The target is a cyanobacterial blue (type 1) copper domain-containing protein.

Target sequence: MVRAKTIVKSLLAVVALTGLAACQTELEVPNDAVSGDGTVDENVMLNTQPTISVAMNAEGREFSLDGDEEANPTLSVPQGSMVEVTFCSTGGTHDWVVDELNVATEQVSDGDECSTVQFTADQVGEFEYYCSVGNHREEGMVGVLIVE

Starting antibody Fv, numbered sequentially along each chain: VH: DVQLQESGPSLVKPSQTLSLTCSVTGDSNNNDIDSWIRKFPGNRLEYMGYVDEDGDTAYNPSLKSRISITRDTSKNQYYLDLNSVTTEDTATYYCANKPYYYWGQGTLVTVSA VL: DIVLTQSPATLSVTPGNSVSLSCRASQSVFNQLHWYQQKSHESPRLLIKAATQRMSGIPSRFSGSGSGTDFTLSINSVETEDFGMYFCQQQYGDGWTFGGGTKLEIK

In silico complex, binder last:
């Protein structure tokens, strides 16, 4: 009962293997949770929720993932994920906002501490993320967050 | 580490242009938003507008026809021009940057015939 | 423009007691709401950024809470140096605005 696991994708595979149809909706880790009767110990899995970490930078009118040159990248996360966005400016003053998820970082400038926010991606869909500062959104400082 | 100081006239006649300078010293960089704010008699604050790192501006709609904010990065200065002033423009004027961290000391401008 | 409504306009308090100052926005500004203190003849001083984050050097008796449209600045055990004006400010989009202020004065 003391094992903590990162379970996002492995949990989905284990759920497909379980025979526990009655009232237990909690997901399980694939191979180490299978017993001789095929049951899954859902109590072990409740203690591990992987956090998807997103390191986002901004400069000019563009967002980029840390270490990647793609401007305003499309982000994809599984439904139910805990997402942590660490947002930094590498030039100018910016924020990272998703209206439908009611999430917004602080506005940060180059040289400031980064702003970190967390949210659960519990609503399936495609949502805009954008910078709310000034006219940046209208000038194209917008990307897409996909929850699927 | 950043210091801002307003400079300019303390008295301006109605219908003239109020021109102020904000001088920035210390560890500033060119990526800041540079703002002007004023405080009226009676303790009301008004955000007048800003110029961003790319030279784009945003102005309070009540001032949009009269206001200009510009920047000279080679001098570490930015400027306010407010045209066609009236006595209702009498206020203490502040410059501020890094949207909310650093403020100047303020300068009182009186608009009087 | 996003209107910020601060209440009460004046708050009289005996030092040592606790107070709460309200700021309501006419539409959501998320957490992009800041609190300033301004004493007579001084520039505004940032107390709390992003609704809840106390600035370095600000006493722990100051705290901020709220998000969206309803925000509160709390001062536990008010001290004599705390009297003055308190303003909220929102920085969502390009129409940045101040609230009308709350005057904190000695009872």
């Amino acid at each position: 009962m003391v094992r903590a696991k990162t379970i996002v994708k492995s949990l989905l595979a284990v759920v497909a293997l379980t025979g526990l149809a009655a009232c237990q909706t909690e997901l399980e880790v694939p191979n180490d949770a299978v017993s001789g009767d095929g049951t899954v110990d859902e109590n072990v899995m409740l203690n591990t929720q992987p956090t998807i970490s997103v390191a986002m930078n901004a400069e000019g009118r563009e967002f980029s993932l840390d270490g990647d040159e793609e401007a305003n990248p499309t982000l994809s996360v599984p439904q139910g994920s805990m997402v942590e966005v660490t947002f930094c400016s590498t030039g100018g003053t910016h924020d990272w906002v998703v209206d439908e998820l009611n999430v917004a970082t602080e506005q940060v400038s180059d040289g400031d501490e980064c702003s970190t926010v967390q949210f659960t991606a519990d609503q399936v869909g495609e949502f805009e993320y954008y910078c709310s500062v000034g006219n940046h959104r209208e000038e194209g400082m917008v990307g897409v967050l996909i929850v699927e | 580490d950043v210091q801002l100081q307003e400079s300019g006239p303390s008295l301006v006649k109605p219908s003239q242009t109020l021109s102020l300078t904000c001088s920035v010293t210390g560890d500033s960089n060119n990526n800041d938003i540079d703002s002007w704010i004023r405080k009226f008699p009676g303790n009301r604050l008004e955000y007048m507008g800003y110029v961003d790192e790319d030279g784009d501006t945003a102005y309070n709609p009540s001032l949009k026809s009269r206001i200009s904010i510009t920047r000279d990065t080679s001098k570490n200065q930015y400027y306010l021009d407010l045209n066609s002033v009236t006595t209702e423009d009498t206020a203490t004027y502040y410059c501020a940057n890094k949207p909310y961290y650093y403020w100047g000391q303020g300068t009182l401008v009186t608009v009087s015939a | 423009d996003i209107v910020l409504t601060q209440s009460p306009a004046t708050l009289s308090v005996t030092p040592g007691n606790s107070v709460s100052l309200s700021c309501r926005a006419s539409q959501s500004v998320f957490n992009q709401l800041h609190w300033y203190q301004q004493k007579s003849h001084e520039s505004p001083r940032l107390l709390i950024k992003a609704a809840t984050q106390r600035m370095s050097g600000i006493p722990s008796r100051f705290s901020g809470s709220g998000s969206g449209t309803d925000f509160t600045l709390s001062i536990n055990s008010v001290e004599t140096e705390d009297f003055g004006m308190y303003f909220c400010q929102q920085q969502y989009g390009d129409g940045w605005t101040f609230g009308g202020g709350t005057k904190l004065e000695i009872k």

All structures here, and all gains, losses and ties in binding, come from computation rather than measurement.

## Candidate 1: VH Ala58Val

VH Ala58, in CDR-H2, makes no lasting contact with the target. Changing it to valine is predicted to loosen the binder's hold relative to the starting design, which remains the current lead. No reliable pose emerges, and the contacts do not explain the loss.

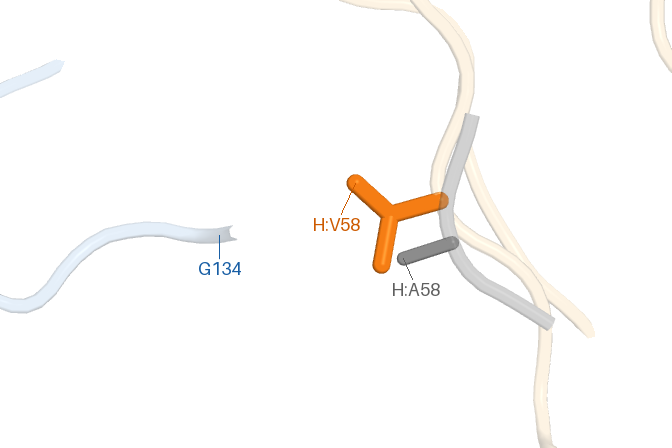
VH Ala58Val overlaid on the starting pose near target Gly134, with the old side chain gray, the new one orange and target residues blue. Each close-up shows one of several predicted models, with close polar atoms joined by dashes; a bond that most other predictions lack is treated as absent in the text.

## Candidate 2: VL Phe30Leu

VL Phe30, in CDR-L1, rests against target Val97, Asp99, Asn102 and Ala104. With leucine here, the binder is predicted to underperform the current lead by a wide margin, and the change is dropped. Its placement on the target becomes uncertain. Leucine keeps the hydrophobic character but probably cannot cover this patch as a flat ring does.

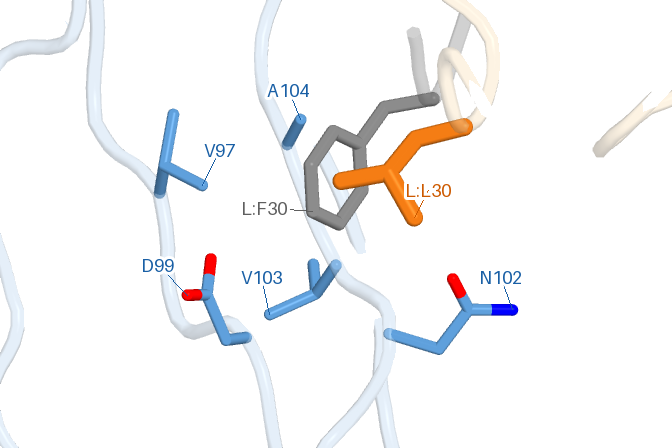
VL Phe30Leu overlaid on the starting pose, with target Val97, Asp99, Asn102 and Ala104.

## Candidate 3: VH Tyr50Val

VH Tyr50, in CDR-H2, hydrogen-bonds to the backbone of target Gly134. If it becomes valine, recognition is expected to deteriorate sharply, so tyrosine stays. The variant has no dependable pose. Valine is short and lacks a hydroxyl, so it presumably loses both the reach and the bond.

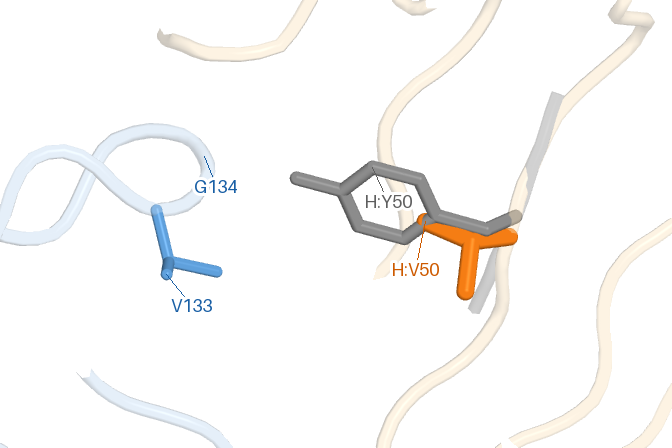
VH Tyr50Val overlaid on the starting pose, beside target Val133 and Gly134.

## Candidate 4: VH Tyr101Asn and VL Asn31Leu

VH Tyr101, in CDR-H3, grazes target Asp112, while VL Asn31, in CDR-L1, hydrogen-bonds to the backbone of target Ala104. With asparagine and leucine in their respective places, predicted affinity falls far below that of the current lead. Neither change is kept. The complex cannot be modelled with confidence, and either the lost ring or the altered CDR-L1 side chain could be responsible.

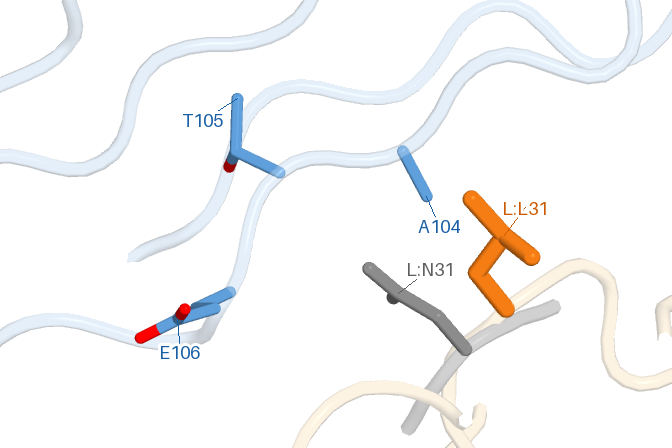
VL Asn31Leu beside target Ala104, Thr105 and Glu106.

## Candidate 5: VL Asn31Arg and Tyr92Phe

VL Asn31, with its bond to target Ala104, becomes arginine. VL Tyr92, in CDR-L3, which hydrogen-bonds to target Tyr130 and lies against Ser132, becomes phenylalanine. The variant is modelled as roughly equivalent to the current lead and is not adopted.

The pose shifts. VL Arg31 only brushes target Ala104, Thr116 and Val117, while VL Phe92 meets target Val97 and Ser132. VH Glu53 trades its salt bridge with target Arg61 for a bond to the Gly92 backbone, and VL Gly93 loses its backbone bond to target Ser132. Gains and losses may simply cancel.

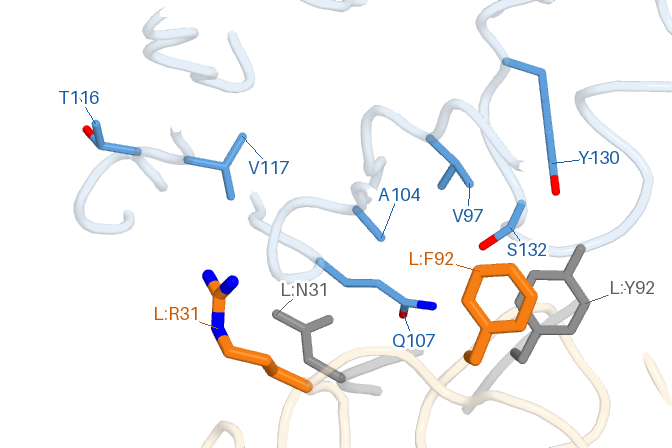
VL Tyr92Phe and Asn31Arg among target Val97, Ala104, Thr116, Val117, Tyr130 and Ser132.

## Candidate 6: VL Asn31Ile and Gln32His

VL Asn31, still bonded to target Ala104, becomes isoleucine. Its neighbour VL Gln32, which hydrogen-bonds to target Asp95 and Gln107, becomes histidine. The predicted verdict is much better binding, and this becomes the current lead.

VL Ile31 lies along target Ala104, Thr105 and Glu106. VL His32 keeps the bond to target Asp95 and presses against both Asp95 and Gln107. Elsewhere, VH Asp32 gains hydrogen bonds to target Thr93 and Ser109, and VL Gln91 adds one to target Gln107. A branched hydrophobe beside a polar ring may seat the loop more snugly, though neither change can be credited alone.

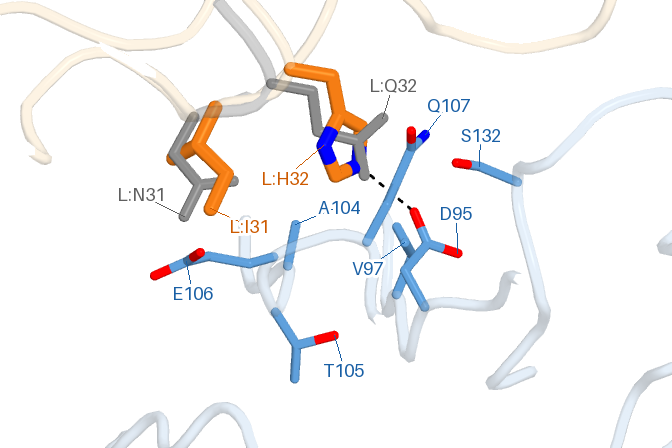
VL Gln32His and Asn31Ile against target Asp95, Ala104, Thr105, Glu106 and Gln107.

## Candidate 7: VL Gln91Asn and Tyr92His

In CDR-L3, VL Gln91 bonds to target Gln107 through both backbone and side chain, and VL Tyr92 touches target Tyr130 and Ser132. Shortening them to asparagine and histidine tightens the predicted hold, and both changes join the current lead.

VL Asn91 preserves the bonds to target Gln107, while VL His92 gives up target Tyr130 and hydrogen-bonds to Ser132. VH Tyr100 and VL His32 also gain bonds to the target backbone, at Gln107 and Thr105 respectively. The smaller pair may let neighbouring loops settle closer.

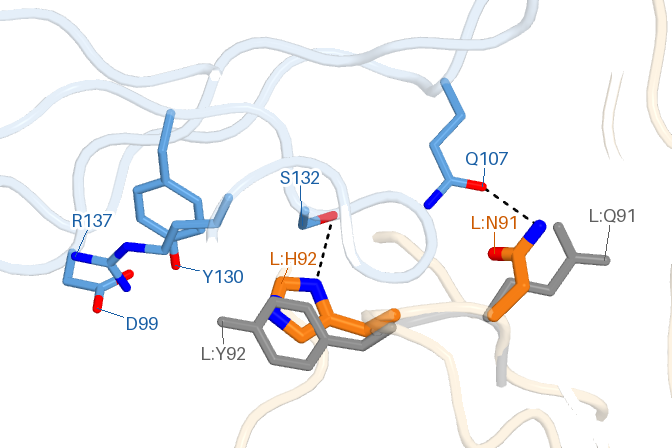
VL Tyr92His and Gln91Asn near target Gln107, Tyr130 and Ser132.

## Candidate 8: VH Tyr100Trp and VL Ile31Val

VH Tyr100, in CDR-H3, bonds to the backbone of target Gln107, and VL Ile31 leans on target Thr105 and Glu106. With tryptophan and valine respectively, the binder about matches the current lead in predicted binding and is set aside. VH Trp100 finds no stable contact, VL Val31 only skims the target, and VH Lys98 loses its salt bridge with target Asp112. The contacts do not explain why these losses cost so little.

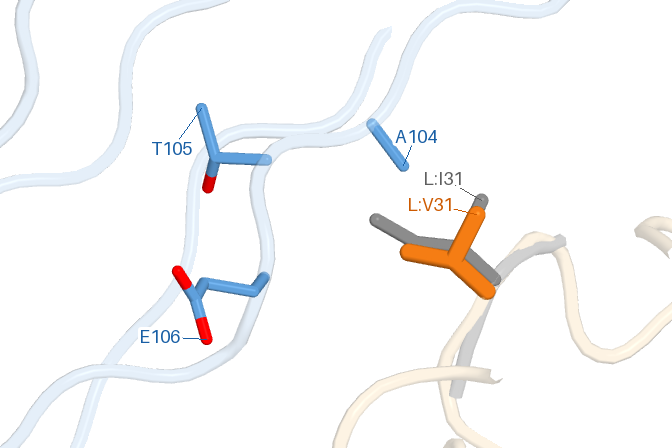
VL Ile31Val next to target Ala104, Thr105 and Glu106.

## Candidate 9: VL Asp94Asn

VL Asp94, in CDR-L3, sits against target Gly134. If it becomes asparagine, recognition is expected to improve, so the change enters the current lead. VL Asn94 keeps that contact and adds a hydrogen bond to target Asn135. The amide is similar in size but can donate hydrogen bonds, and shedding a negative charge probably also suits this acidic target.

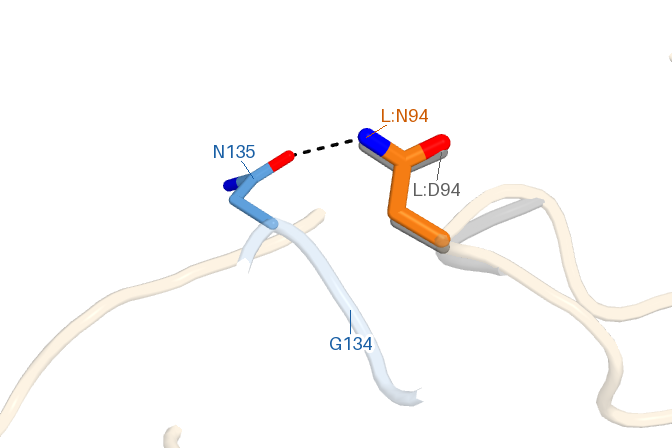
VL Asp94Asn with target Gly134 and Asn135.

## Candidate 10: VH Pro99Leu

VH Pro99, in CDR-H3, makes only glancing contact with target Ser109. With leucine, predicted affinity stays about level, and the current lead keeps proline. VH Leu99 reaches target Thr93, but VH Glu53 loses its salt bridge with target Arg61 and VH Lys98 comes off target Ser109, plausibly offsetting the gain.

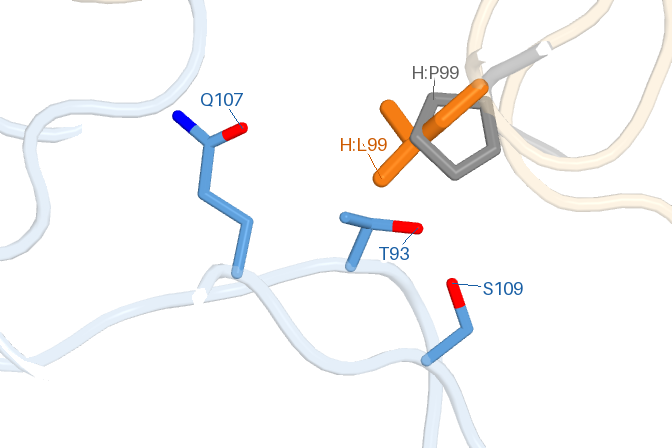
VH Pro99Leu near target Thr93, Gln107 and Ser109.

## Candidate 11: VL Phe30Leu

This change returns on the updated lead, where VL Phe30 still covers target Val97, Asp99, Asn102 and Ala104. The variant is modelled as a weaker binder, so phenylalanine stays. VL Leu30 retains only target Val97 and Ala104. Although VL Ile31 picks up target Ala104, VL His92 loses target Ser132. The ring likely both spans the patch and helps position CDR-L3.

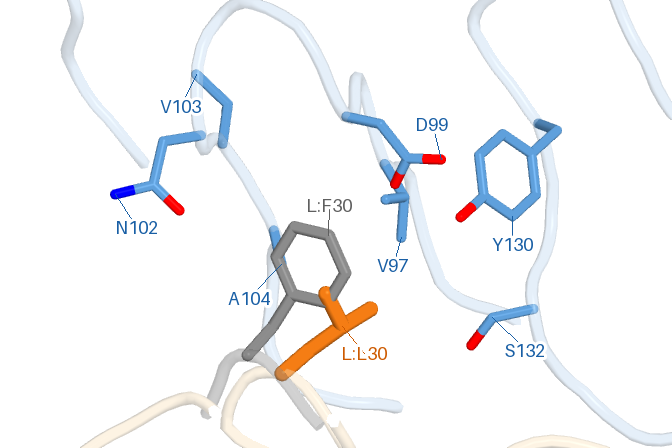
VL Phe30Leu with target Val97, Asp99, Asn102, Ala104 and Ser132.

## Candidate 12: VL Gln53Thr

VL Gln53, in CDR-L2, lies against target Glu106. In a word, threonine here is predicted to be neutral, and it is not carried forward. VL Thr53 hydrogen-bonds to target Glu106 and VH Tyr50 gains packing against target Gly134, but VH Glu53 loses its salt bridge with target Arg61. This looks like an even trade.

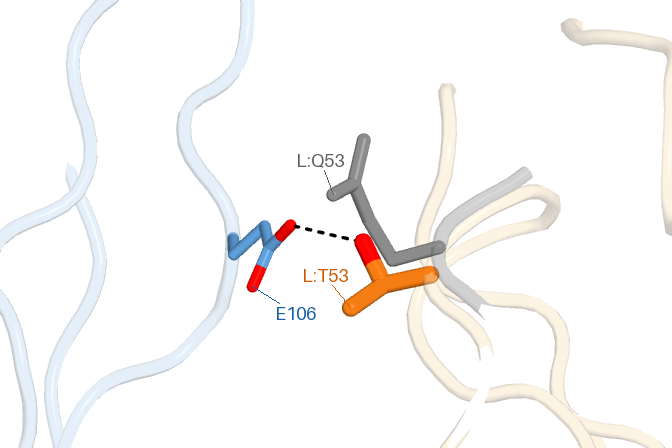
VL Gln53Thr beside target Glu106.

## Candidate 13: VH Asp56Tyr and Thr57Asn

In CDR-H2, VH Asp56 forms a salt bridge with target Arg61, despite lying near the like-charged Glu139. VH Thr57 just reaches target Asn135. Changing them to tyrosine and asparagine loosens the predicted hold, and the current lead stands.

VH Tyr56 moves against target Asn135, VH Asn57 makes no lasting contact, and VL Asn94 loses its bond to target Asn135. Losing that bond and the salt bridge probably outweighs any relief of repulsion.

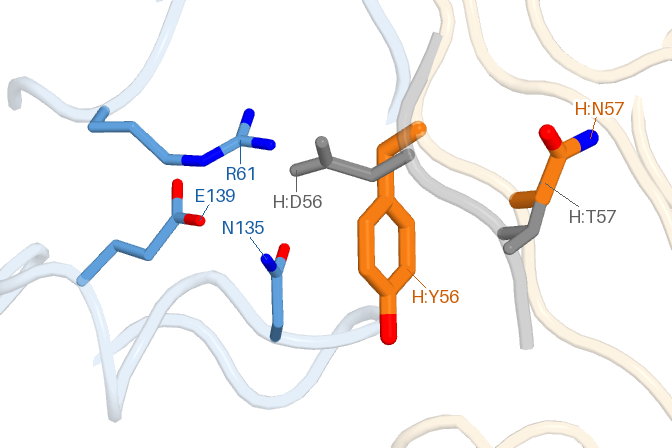
VH Asp56Tyr and Thr57Asn near target Arg61, Asn135 and Glu139.

## Candidate 14: VH Asp32Tyr and Asp56Asn

VH Asp32, in CDR-H1, touches target Gly92 and hydrogen-bonds to Thr93 and Ser109, while VH Asp56 pairs with target Arg61. With tyrosine and asparagine respectively, the binder is predicted to underperform the current lead, and both changes are dropped. VH Tyr32 holds no stable contact, and VH Asn56 only grazes target Arg61 and Glu139. Either lost carboxylate could account for the decline.

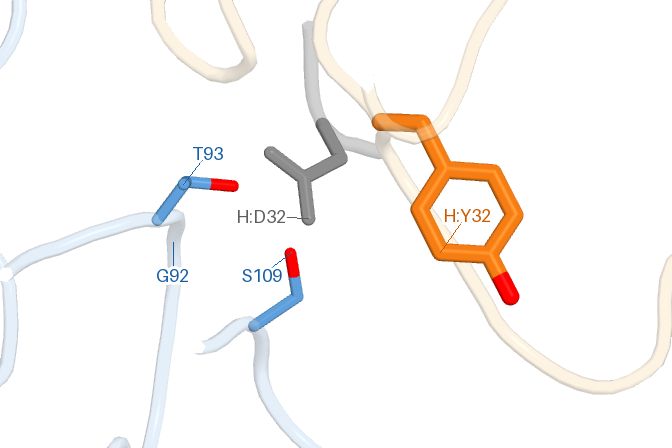
VH Asp32Tyr near target Gly92, Thr93 and Ser109.

## Final design

Candidate 9 is the best overall, with a confidently modelled interface and predicted binding far above the start. It carries VL Asn31Ile, Gln32His, Gln91Asn, Tyr92His and Asp94Asn.

Final sequence: VH: DVQLQESGPSLVKPSQTLSLTCSVTGDSNNNDIDSWIRKFPGNRLEYMGYVDEDGDTAYNPSLKSRISITRDTSKNQYYLDLNSVTTEDTATYYCANKPYYYWGQGTLVTVSA VL: DIVLTQSPATLSVTPGNSVSLSCRASQSVFIHLHWYQQKSHESPRLLIKAATQRMSGIPSRFSGSGSGTDFTLSINSVETEDFGMYFCQQNHGNGWTFGGGTKLEIK

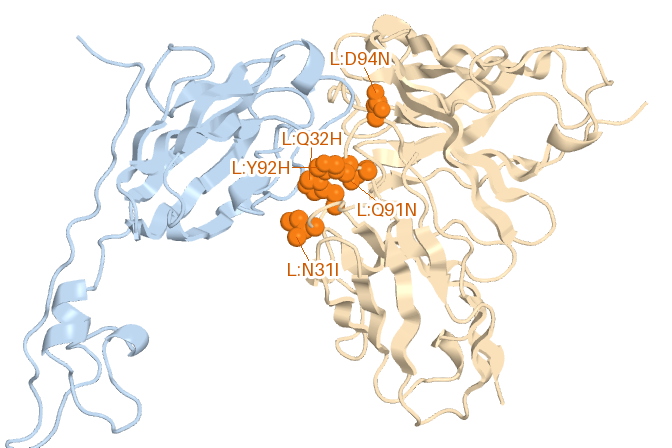
The final complex, target pale blue and binder pale orange, with side chains that differ from the start as orange spheres.

## What the target wants

In VL, the predictions favor an aromatic ring at position 30 over the target's Val97 patch, followed by isoleucine near target Glu106 and histidine bonding to target Asp95. They also favor compact, neutral hydrogen-bonding side chains in CDR-L3: Asn91, His92 and Asn94, facing target Gln107, Ser132 and Asn135 respectively. VL Gly93 supplies backbone bonds to target Ser132 and Gly134.

Complementary charges complete the modelled interface. VH Asp52, Glu53, Asp54 and Asp56 surround target Arg61, VH Lys98 meets target Asp112, and VL Lys49 meets target Glu106. VH Asp32 bonds to target Thr93 and Ser109.

The predictions argue against leucine at VL 30 and valine at VH 50 or 58. Removing the acids at VH 32 and 56, or the ring at VH 101, also looks risky, though these were tried only in paired changes.